Side-chain preferences of a nanobody designed against SpoVG

The target is SpoVG, a small bacterial protein known as a septation protein. The site addressed here is formed mainly by β-strands and loops, with a small contribution from a helix, and it presents a mixture of hydrophobic, polar and charged side chains.

The target sequence is: MKVVRMNHLKSNSGGKTAAFFDIQTDDGIIIKGFRIVNGSNGLFISAPDEKGKDGKYYETVTLPKEMKNDLEKLALEEYNKTKG

The starting nanobody (VHH) has the sequence: DVQLVESGGGLVQPGGSLRLSCAASGFTFSKHVMGWFRQAPGKEREFIGAISIKGLIIYYAISERGRFTISRDNSKNTLYLQMNSLRPEDTAVYYCAAAELGQNVDGYPSDFAYWGQGTLVTVSS

The two are predicted to dock like this:
Amino acid sequence: MKVVRMNHLKSNSGGKTAAFFDIQTDDGIIIKGFRIVNGSNGLFISAPDEKGKDGKYYETVTLPKEMKNDLEKLALEEYNKTKG
Amino acid sequence: DVQLVESGGGLVQPGGSLRLSCAASGFTFSKHVMGWFRQAPGKEREFIGAISIKGLIIYYAISERGRFTISRDNSKNTLYLQMNSLRPEDTAVYYCAAAELGQNVDGYPSDFAYWGQGTLVTVSS
Repeated sequence: MKVVRMNHLKSNSGGKTAAFFDIQTDDGIIIKGFRIVNGSNGLFISAPDEKGKDGKYYETVTLPKEMKNDLEKLALEEYNKTKG
Repeated sequence: DVQLVESGGGLVQPGGSLRLSCAASGFTFSKHVMGWFRQAPGKEREFIGAISIKGLIIYYAISERGRFTISRDNSKNTLYLQMNSLRPEDTAVYYCAAAELGQNVDGYPSDFAYWGQGTLVTVSS
């Protein structure tokens, strides 16, 4: 699994979303719209989500917890390298 | 010869559920990313979602998340779509599809090399 694009956002609010990024799985699925989020305990990643017809937000990706943890390490490394 | 055969379609009342199956033969099913599409009358073919070769990563088109679940059983060469809380706007022909080896899958029909004939789902009171 690898990060294939990262778009940094300029801070213009309470520092919530810092960047958007896209990934490619090892078998070729492109998944767009992951976010790096400024949390109270530092940066973390958030999976893509969408608002359903019932007004609630649903993640559009099922990803095992261990893969999400590994992705977080990769994404934060990439974010720090490309932080402008 | 590569074959993908969908089944499980039919007439169902609004609020009902259906489980679609896609039986695969003629290729190594467990090596291919699989996807589901649908086409309602008068509309373009619409991406529902894709599932990784081991079934651990599943990506859904936004409008269908929360009602539909994609799964696969590589020991049976079968792809599944569980559809819940069905609505009349879900009426469509449903297609399973297999991506070519090494193909990037970004939710476009051109990402998929092999297609089934489709199974009709009608949601009507």

Residues are numbered sequentially along each chain, without an antibody numbering scheme. All structures and effects on binding are computational predictions, not measurements. Each candidate is made from, and compared with, the best design so far, called the working design. Edits are always to the binder.

The first candidate carries I58P in CDR2, and its predicted affinity falls far below that of the starting design. Binder I58 rests against target T62, and their backbones are hydrogen bonded, whereas the variant cannot be placed reliably on the target. Proline lacks an amide hydrogen and restricts the backbone, so it probably disrupts this strand-like pairing.

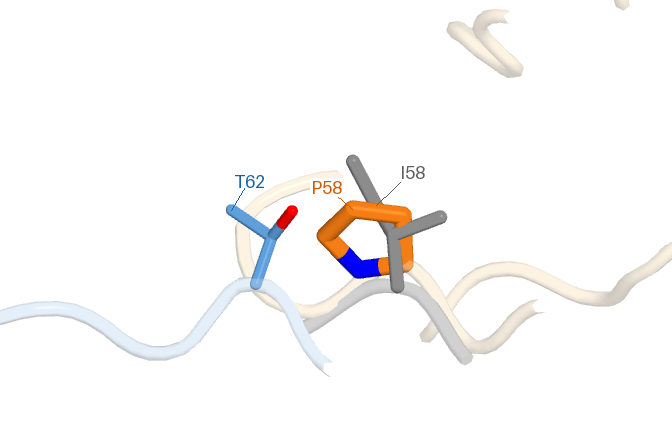
I58P is overlaid on the earlier pose beside target T62, with the old side chain in gray, the new one in orange and the target in blue. Throughout, dashed lines are the polar contacts of just the one model drawn; the discussion ignores those that don't recur across predictions.

Following I53E+I57L+N104Q, the target is expected to be bound far more weakly. In the working design, I53 of CDR2 contacts target D27, I57 of the same loop lies against target T25, L63 and M67, and N104 of CDR3 hydrogen bonds to target Q24. The variant has no dependable binding mode. Repulsion between the new glutamate and target D27 is plausible, but the edits cannot be separated here.

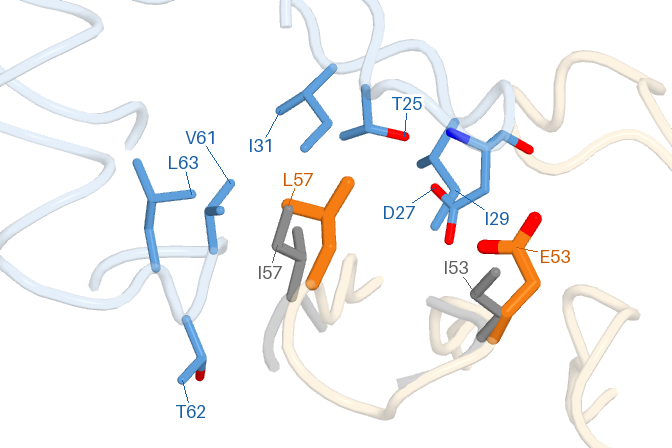
I57L and I53E are overlaid on the earlier pose near target T25, D27 and L63.

With D106E in CDR3, the binder's hold on the target is predicted to tighten. Both acids lie against target I30 and form a salt bridge with target K32, while a separate bridge from binder E89 to target K53 disappears. The contacts do not explain the gain, although the extra methylene may let the carboxylate reach the lysine more comfortably. D106E enters the working design.

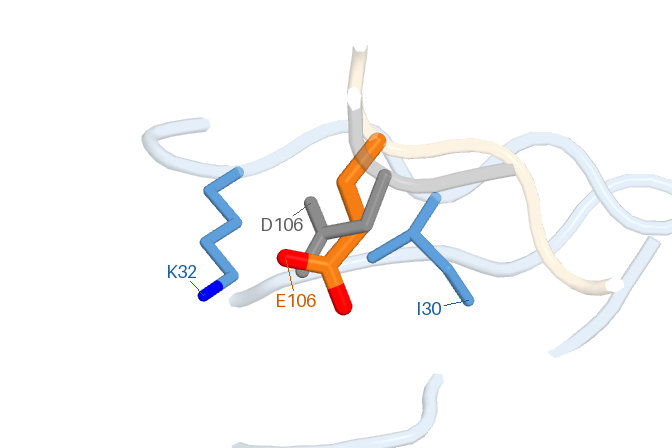
D106E is shown with target I30 and K32.

If I51L+Y59N+N104T is introduced, modelled binding becomes far worse. Beforehand, binder I51 only grazes target I29, binder Y59 covers target I31 and T60, and binder N104 contacts target Q24 and I30. The variant's placement is too uncertain to assign new contacts. Exchanging an aromatic ring for a small amide may leave hydrophobic surface uncovered, although the other edits could contribute.

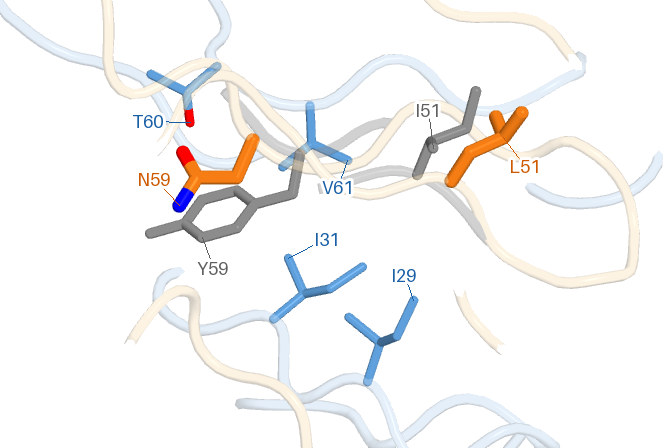
Y59N and I51L are shown with target I29, I31, T60 and V61.

Between I57R and the working design, the predicted advantage lies heavily with the working design. The isoleucine occupies a largely nonpolar patch formed by target T25, L63 and M67, and with arginine no credible complex is obtained. A long, charged side chain would probably have to shed water there with little in return.

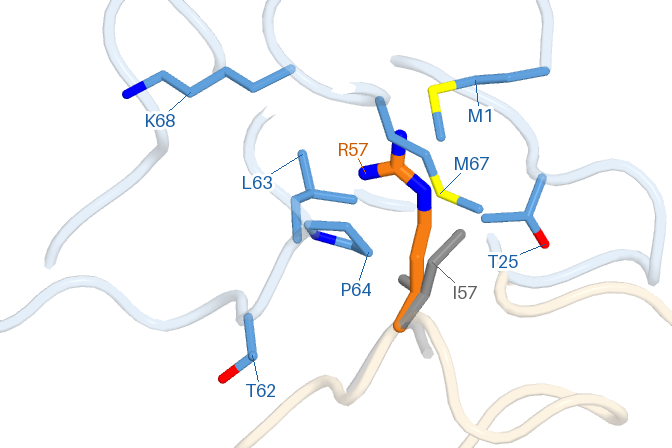
I57R is overlaid on the earlier pose among target T25, L63, P64 and M67.

The computed affinity conferred by V33N, in CDR1, trails that of the working design by a wide margin. The valine sits against target D27 and I29, while the asparagine variant has no well-defined position on the target. The two residues are similar in size, which suggests that the difficulty is a polar amide next to the hydrocarbon of target I29.

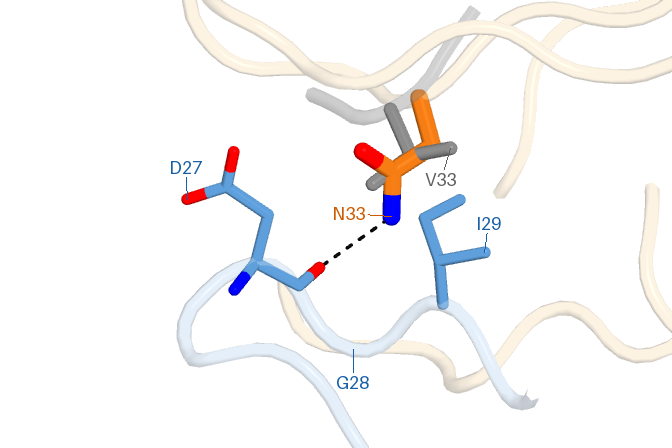
V33N is shown with target D27, G28 and I29.

After I58N+Y59S+E106R, the target is predicted to be bound far less well. The edits put small polar residues where binder I58 meets target T62 and binder Y59 meets target I31 and T60, and they reverse the charge facing target K32. No reliable pose results. Lost packing and electrostatic repulsion are both reasonable explanations, and this candidate does not distinguish them.

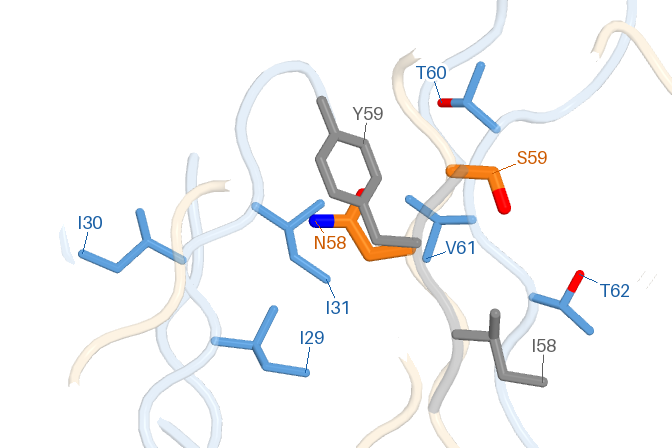
I58N and Y59S are shown with target I31, T60 and T62.

Provided L56I is present in CDR2, the binder's hold is expected to loosen. Leucine lies against target P64 and M67, whereas isoleucine only brushes these residues and target T62. Binder I58 also loses its packing against target T62. Since the side chains are isomers, shape is the likely cause, with branching close to the backbone drawing bulk away from the target.

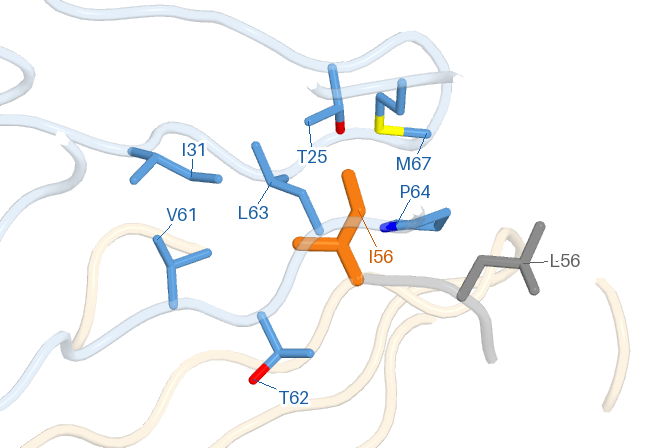
L56I is shown near target T62, P64 and M67, with the old binder overlaid on the new pose.

If S52N is made in CDR2, predicted binding stays about the same. Serine makes only glancing contact with target D27 and I29, while asparagine packs against target D27 and hydrogen bonds to it. Elsewhere, binder L56 loses its packing with target M67, as does binder N104 with target I30. These changes may cancel, and the serine is retained.

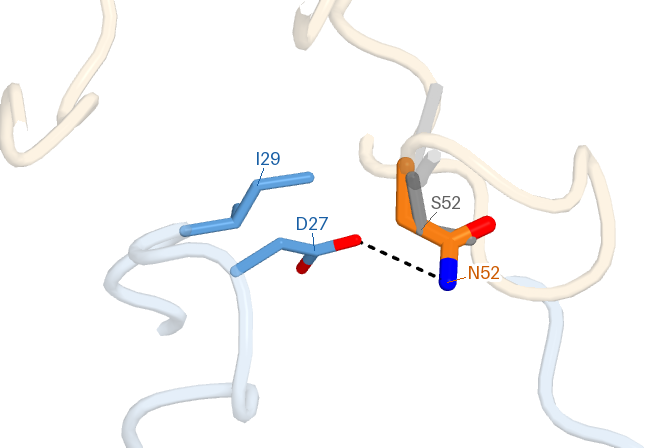
S52N is shown with target D27 and I29.

When Y59L is set against the working design, the predicted advantage goes to the variant. The tyrosine of this CDR2 position contacts target I31 and T60, and the leucine settles against target I29 instead. A compact aliphatic group may fit this isoleucine-rich surface better than a rigid ring with a hydroxyl. Y59L is carried forward alongside D106E.

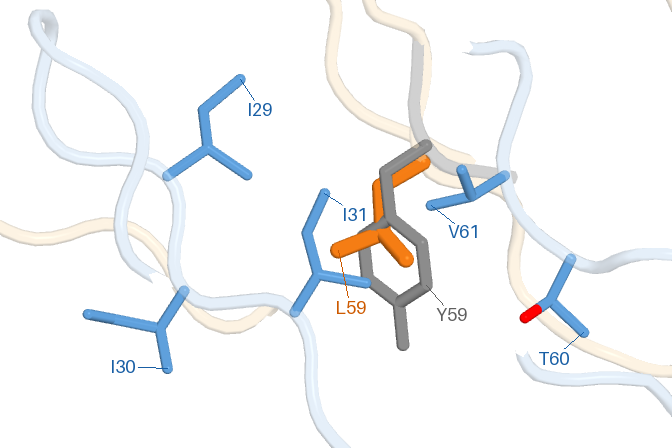
Y59L is shown with target I29, I31 and T60.

The modelled affinity with S52G falls short of that of the working design. Glycine, like serine, scarcely reaches target D27 and I29, but the surrounding contacts shift. Binder V33 exchanges target D27 and I29 for G28, and binder I58 no longer packs against target T62, although target D27 gains a backbone-to-backbone hydrogen bond with binder I53 and a contact with binder I57. The flexibility of glycine may let CDR2 settle less favorably.

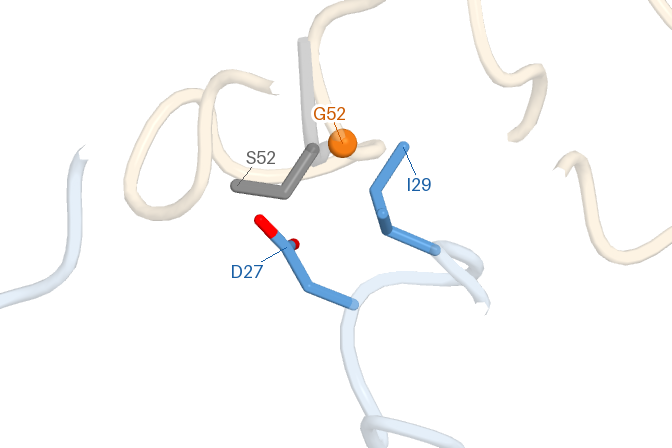
S52G is shown with target D27 and I29.

Following I57K, the target is expected to be bound far more weakly than by the working design. The isoleucine's contacts with target T25, L63 and M67 give way to an uncertain pose. Lysine thus behaves like arginine, supporting the inference that this patch does not accommodate a long, charged residue.

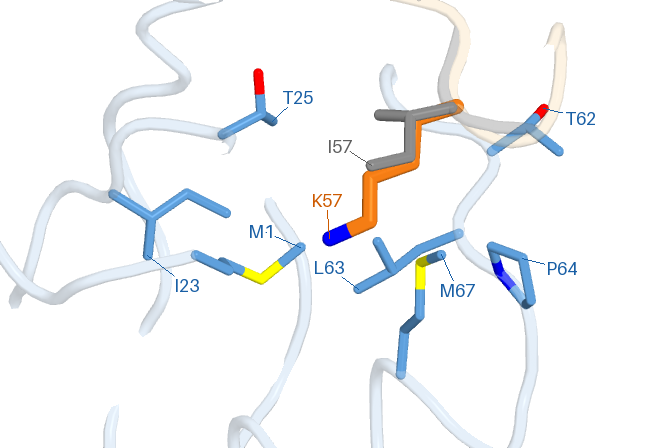
I57K is overlaid on the earlier pose among target T25, L63 and M67.

With I57Y present, the binder's hold is predicted to loosen greatly. Again no trustworthy arrangement replaces the packing against target T25, L63 and M67. Tyrosine is neutral, so charge alone cannot account for the sensitivity of this position. Arginine, lysine and tyrosine are all longer than isoleucine and end in polar groups, which points to a confined, nonpolar site.

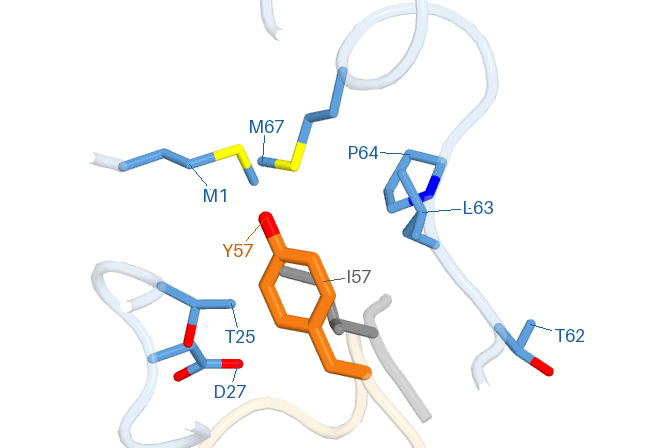
I57Y is shown with target T25, D27, L63 and M67.

If I53H+N104Q+E106I is introduced, the binder is computed to bind about equally well. Histidine keeps the existing contacts with target D27 and adds a hydrogen bond to it. Glutamine and isoleucine both remain against target I30, but the hydrogen bond to target Q24 and the salt bridge to target K32 are lost. A gain in CDR2 may offset losses in CDR3, or those polar contacts may matter little. The working design is unchanged.

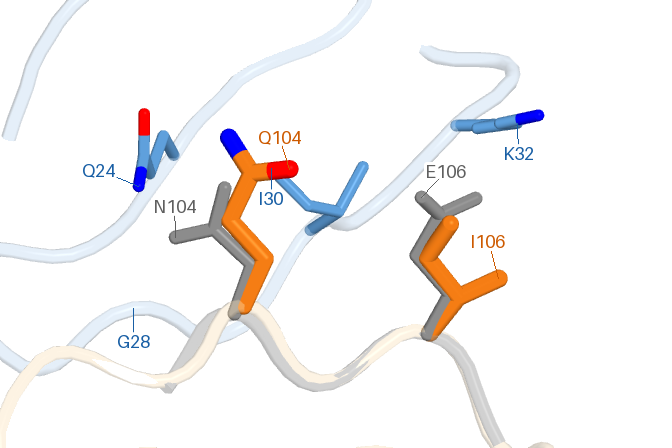
N104Q and E106I are shown with target Q24, G28, I30 and K32.

Comparing L56V with the working design, the prediction favors the working design. Valine still contacts target P64 but no longer reaches target M67. Together with L56I, this suggests that leucine, which branches farther from the backbone, spans the proline and methionine better than a β-branched residue does.

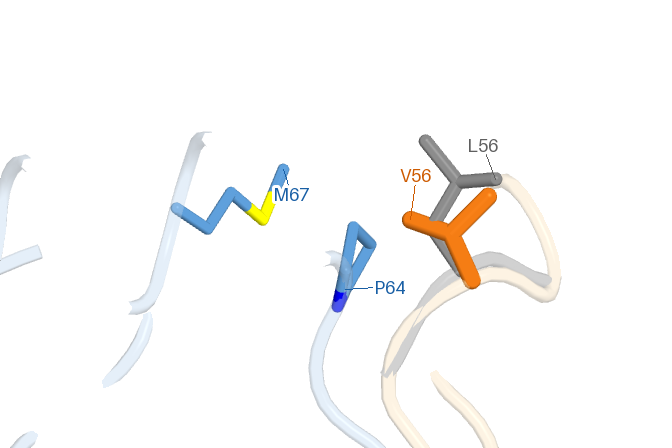
L56V is shown with target P64 and M67.

The predicted affinity conferred by E106W trails that of the working design. Tryptophan preserves the contact with target I30 but cannot form the salt bridge with target K32. That loss is a likely contributor, although the tie obtained with isoleucine here, in the company of other edits, leaves open a role for the bulk of the indole.

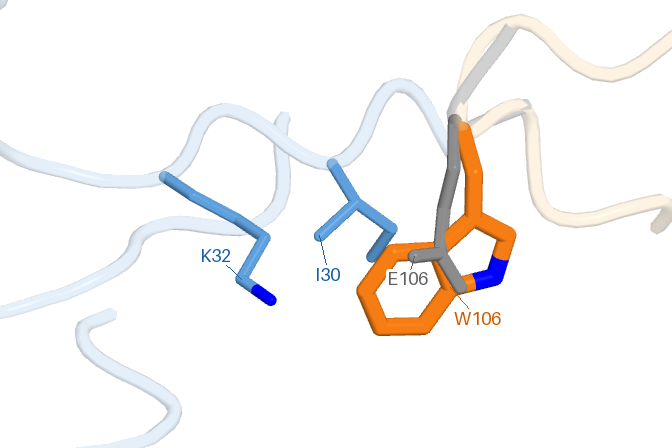
E106W is shown with target I30 and K32.

After N104M, the target is expected to be bound about as well as before. Methionine gives up the hydrogen bond to target Q24 and keeps the packing against target I30. The bond therefore appears dispensable, at least when a flexible nonpolar side chain takes its place. The working design keeps its asparagine.

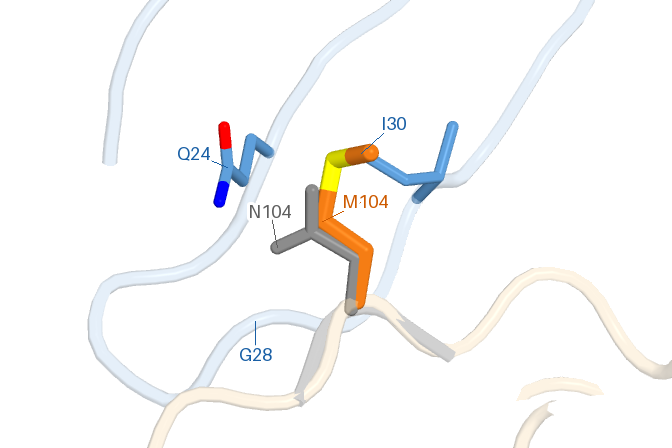
N104M is shown with target Q24, G28 and I30.

Provided N104Y is present, the modelled hold on the target weakens sharply. Tyrosine retains the hydrogen bond to target Q24 and the contact with I30, and adds packing against target Q24 and G28. Binder S52 now engages target D27, while binder V33 shifts from target D27 to G28 and binder I58 loses its packing with target T62. These contacts do not readily explain so large a decline, though the ring may displace the binder from a better seating.

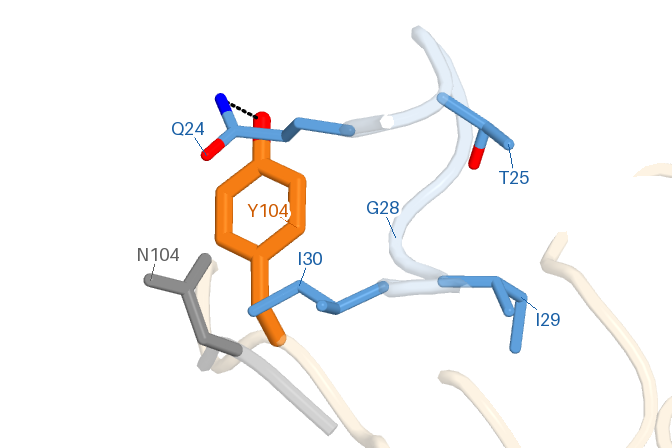
N104Y is shown with target Q24, G28 and I30.

If V33I+A50V+I53T is made, the binder is predicted to bind better. Binder I33 keeps target D27 and I29 and also reaches G28. In CDR2, V50 meets target I29, where alanine had no consistent contact, and T53 adds a hydrogen bond to the existing contacts with target D27. Binder L59 moves from target I29 to T60, and framework R65 gains contact with target E59. Fuller packing around target I29 and a hydroxyl beside the aspartate are both plausible benefits, but no edit can be credited alone. All three are kept.

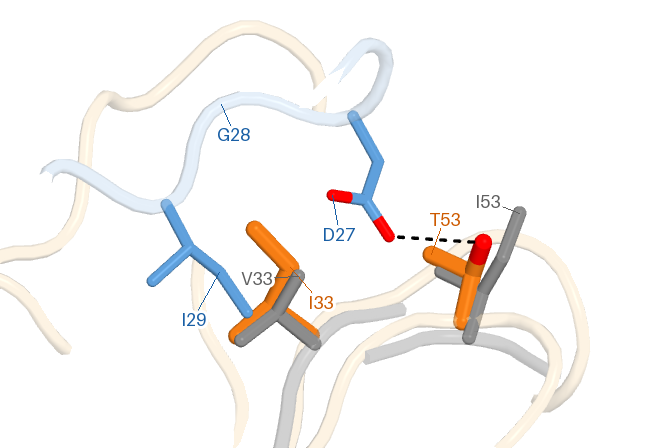
V33I and I53T are shown with target D27, G28 and I29.

The best design overall therefore carries V33I+A50V+I53T+Y59L+D106E. It is predicted to bind far better than the starting design, and its interface is modelled with confidence.

Its sequence is: DVQLVESGGGLVQPGGSLRLSCAASGFTFSKHIMGWFRQAPGKEREFIGVISTKGLIILYAISERGRFTISRDNSKNTLYLQMNSLRPEDTAVYYCAAAELGQNVEGYPSDFAYWGQGTLVTVSS

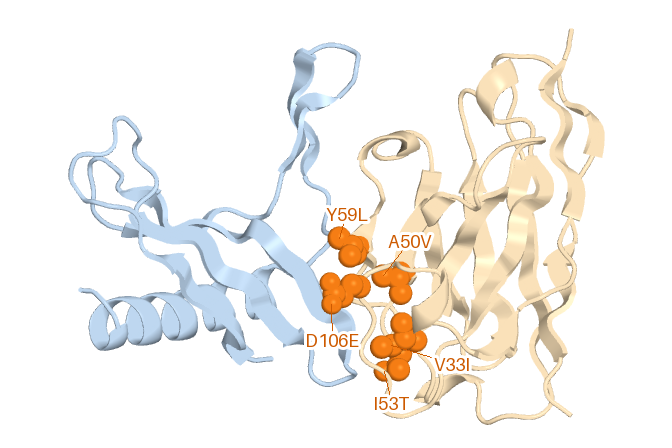
The final complex is shown with the target in pale blue, the binder in pale orange and the side chains that differ from the start as orange spheres.

Taken together, the predictions favor a binder that pairs with the target's backbone and surrounds that pairing with closely fitted aliphatic side chains. Binder I58 and Y60 make backbone hydrogen bonds with target T62 and T60, respectively, and binder V105 does so with target G28 and I30. Framework residues I62 and R65 extend the interface around target E50, Y58, E59 and T60, although they are never varied. The preferred side chains are isoleucine at binder position 57, against target T25, L63 and M67, leucine at 56, across target P64 and M67, and leucine at 59. Isoleucine at 33 and valine at 50 cover target I29 and are favored in combination with threonine at 53, which hydrogen bonds to target D27. Glutamate at 106 is the preferred partner for target K32, while position 104 accepts asparagine or methionine, and position 52 serine or asparagine.

On the binder, the predictions disfavor proline at 58, glycine at 52, asparagine at 33, β-branched residues at 56, long charged or aromatic residues at 57, and large rings at 104 and 106. Against this target, the size and shape of a side chain appear to be a better guide to predicted binding than the mere addition of contacts.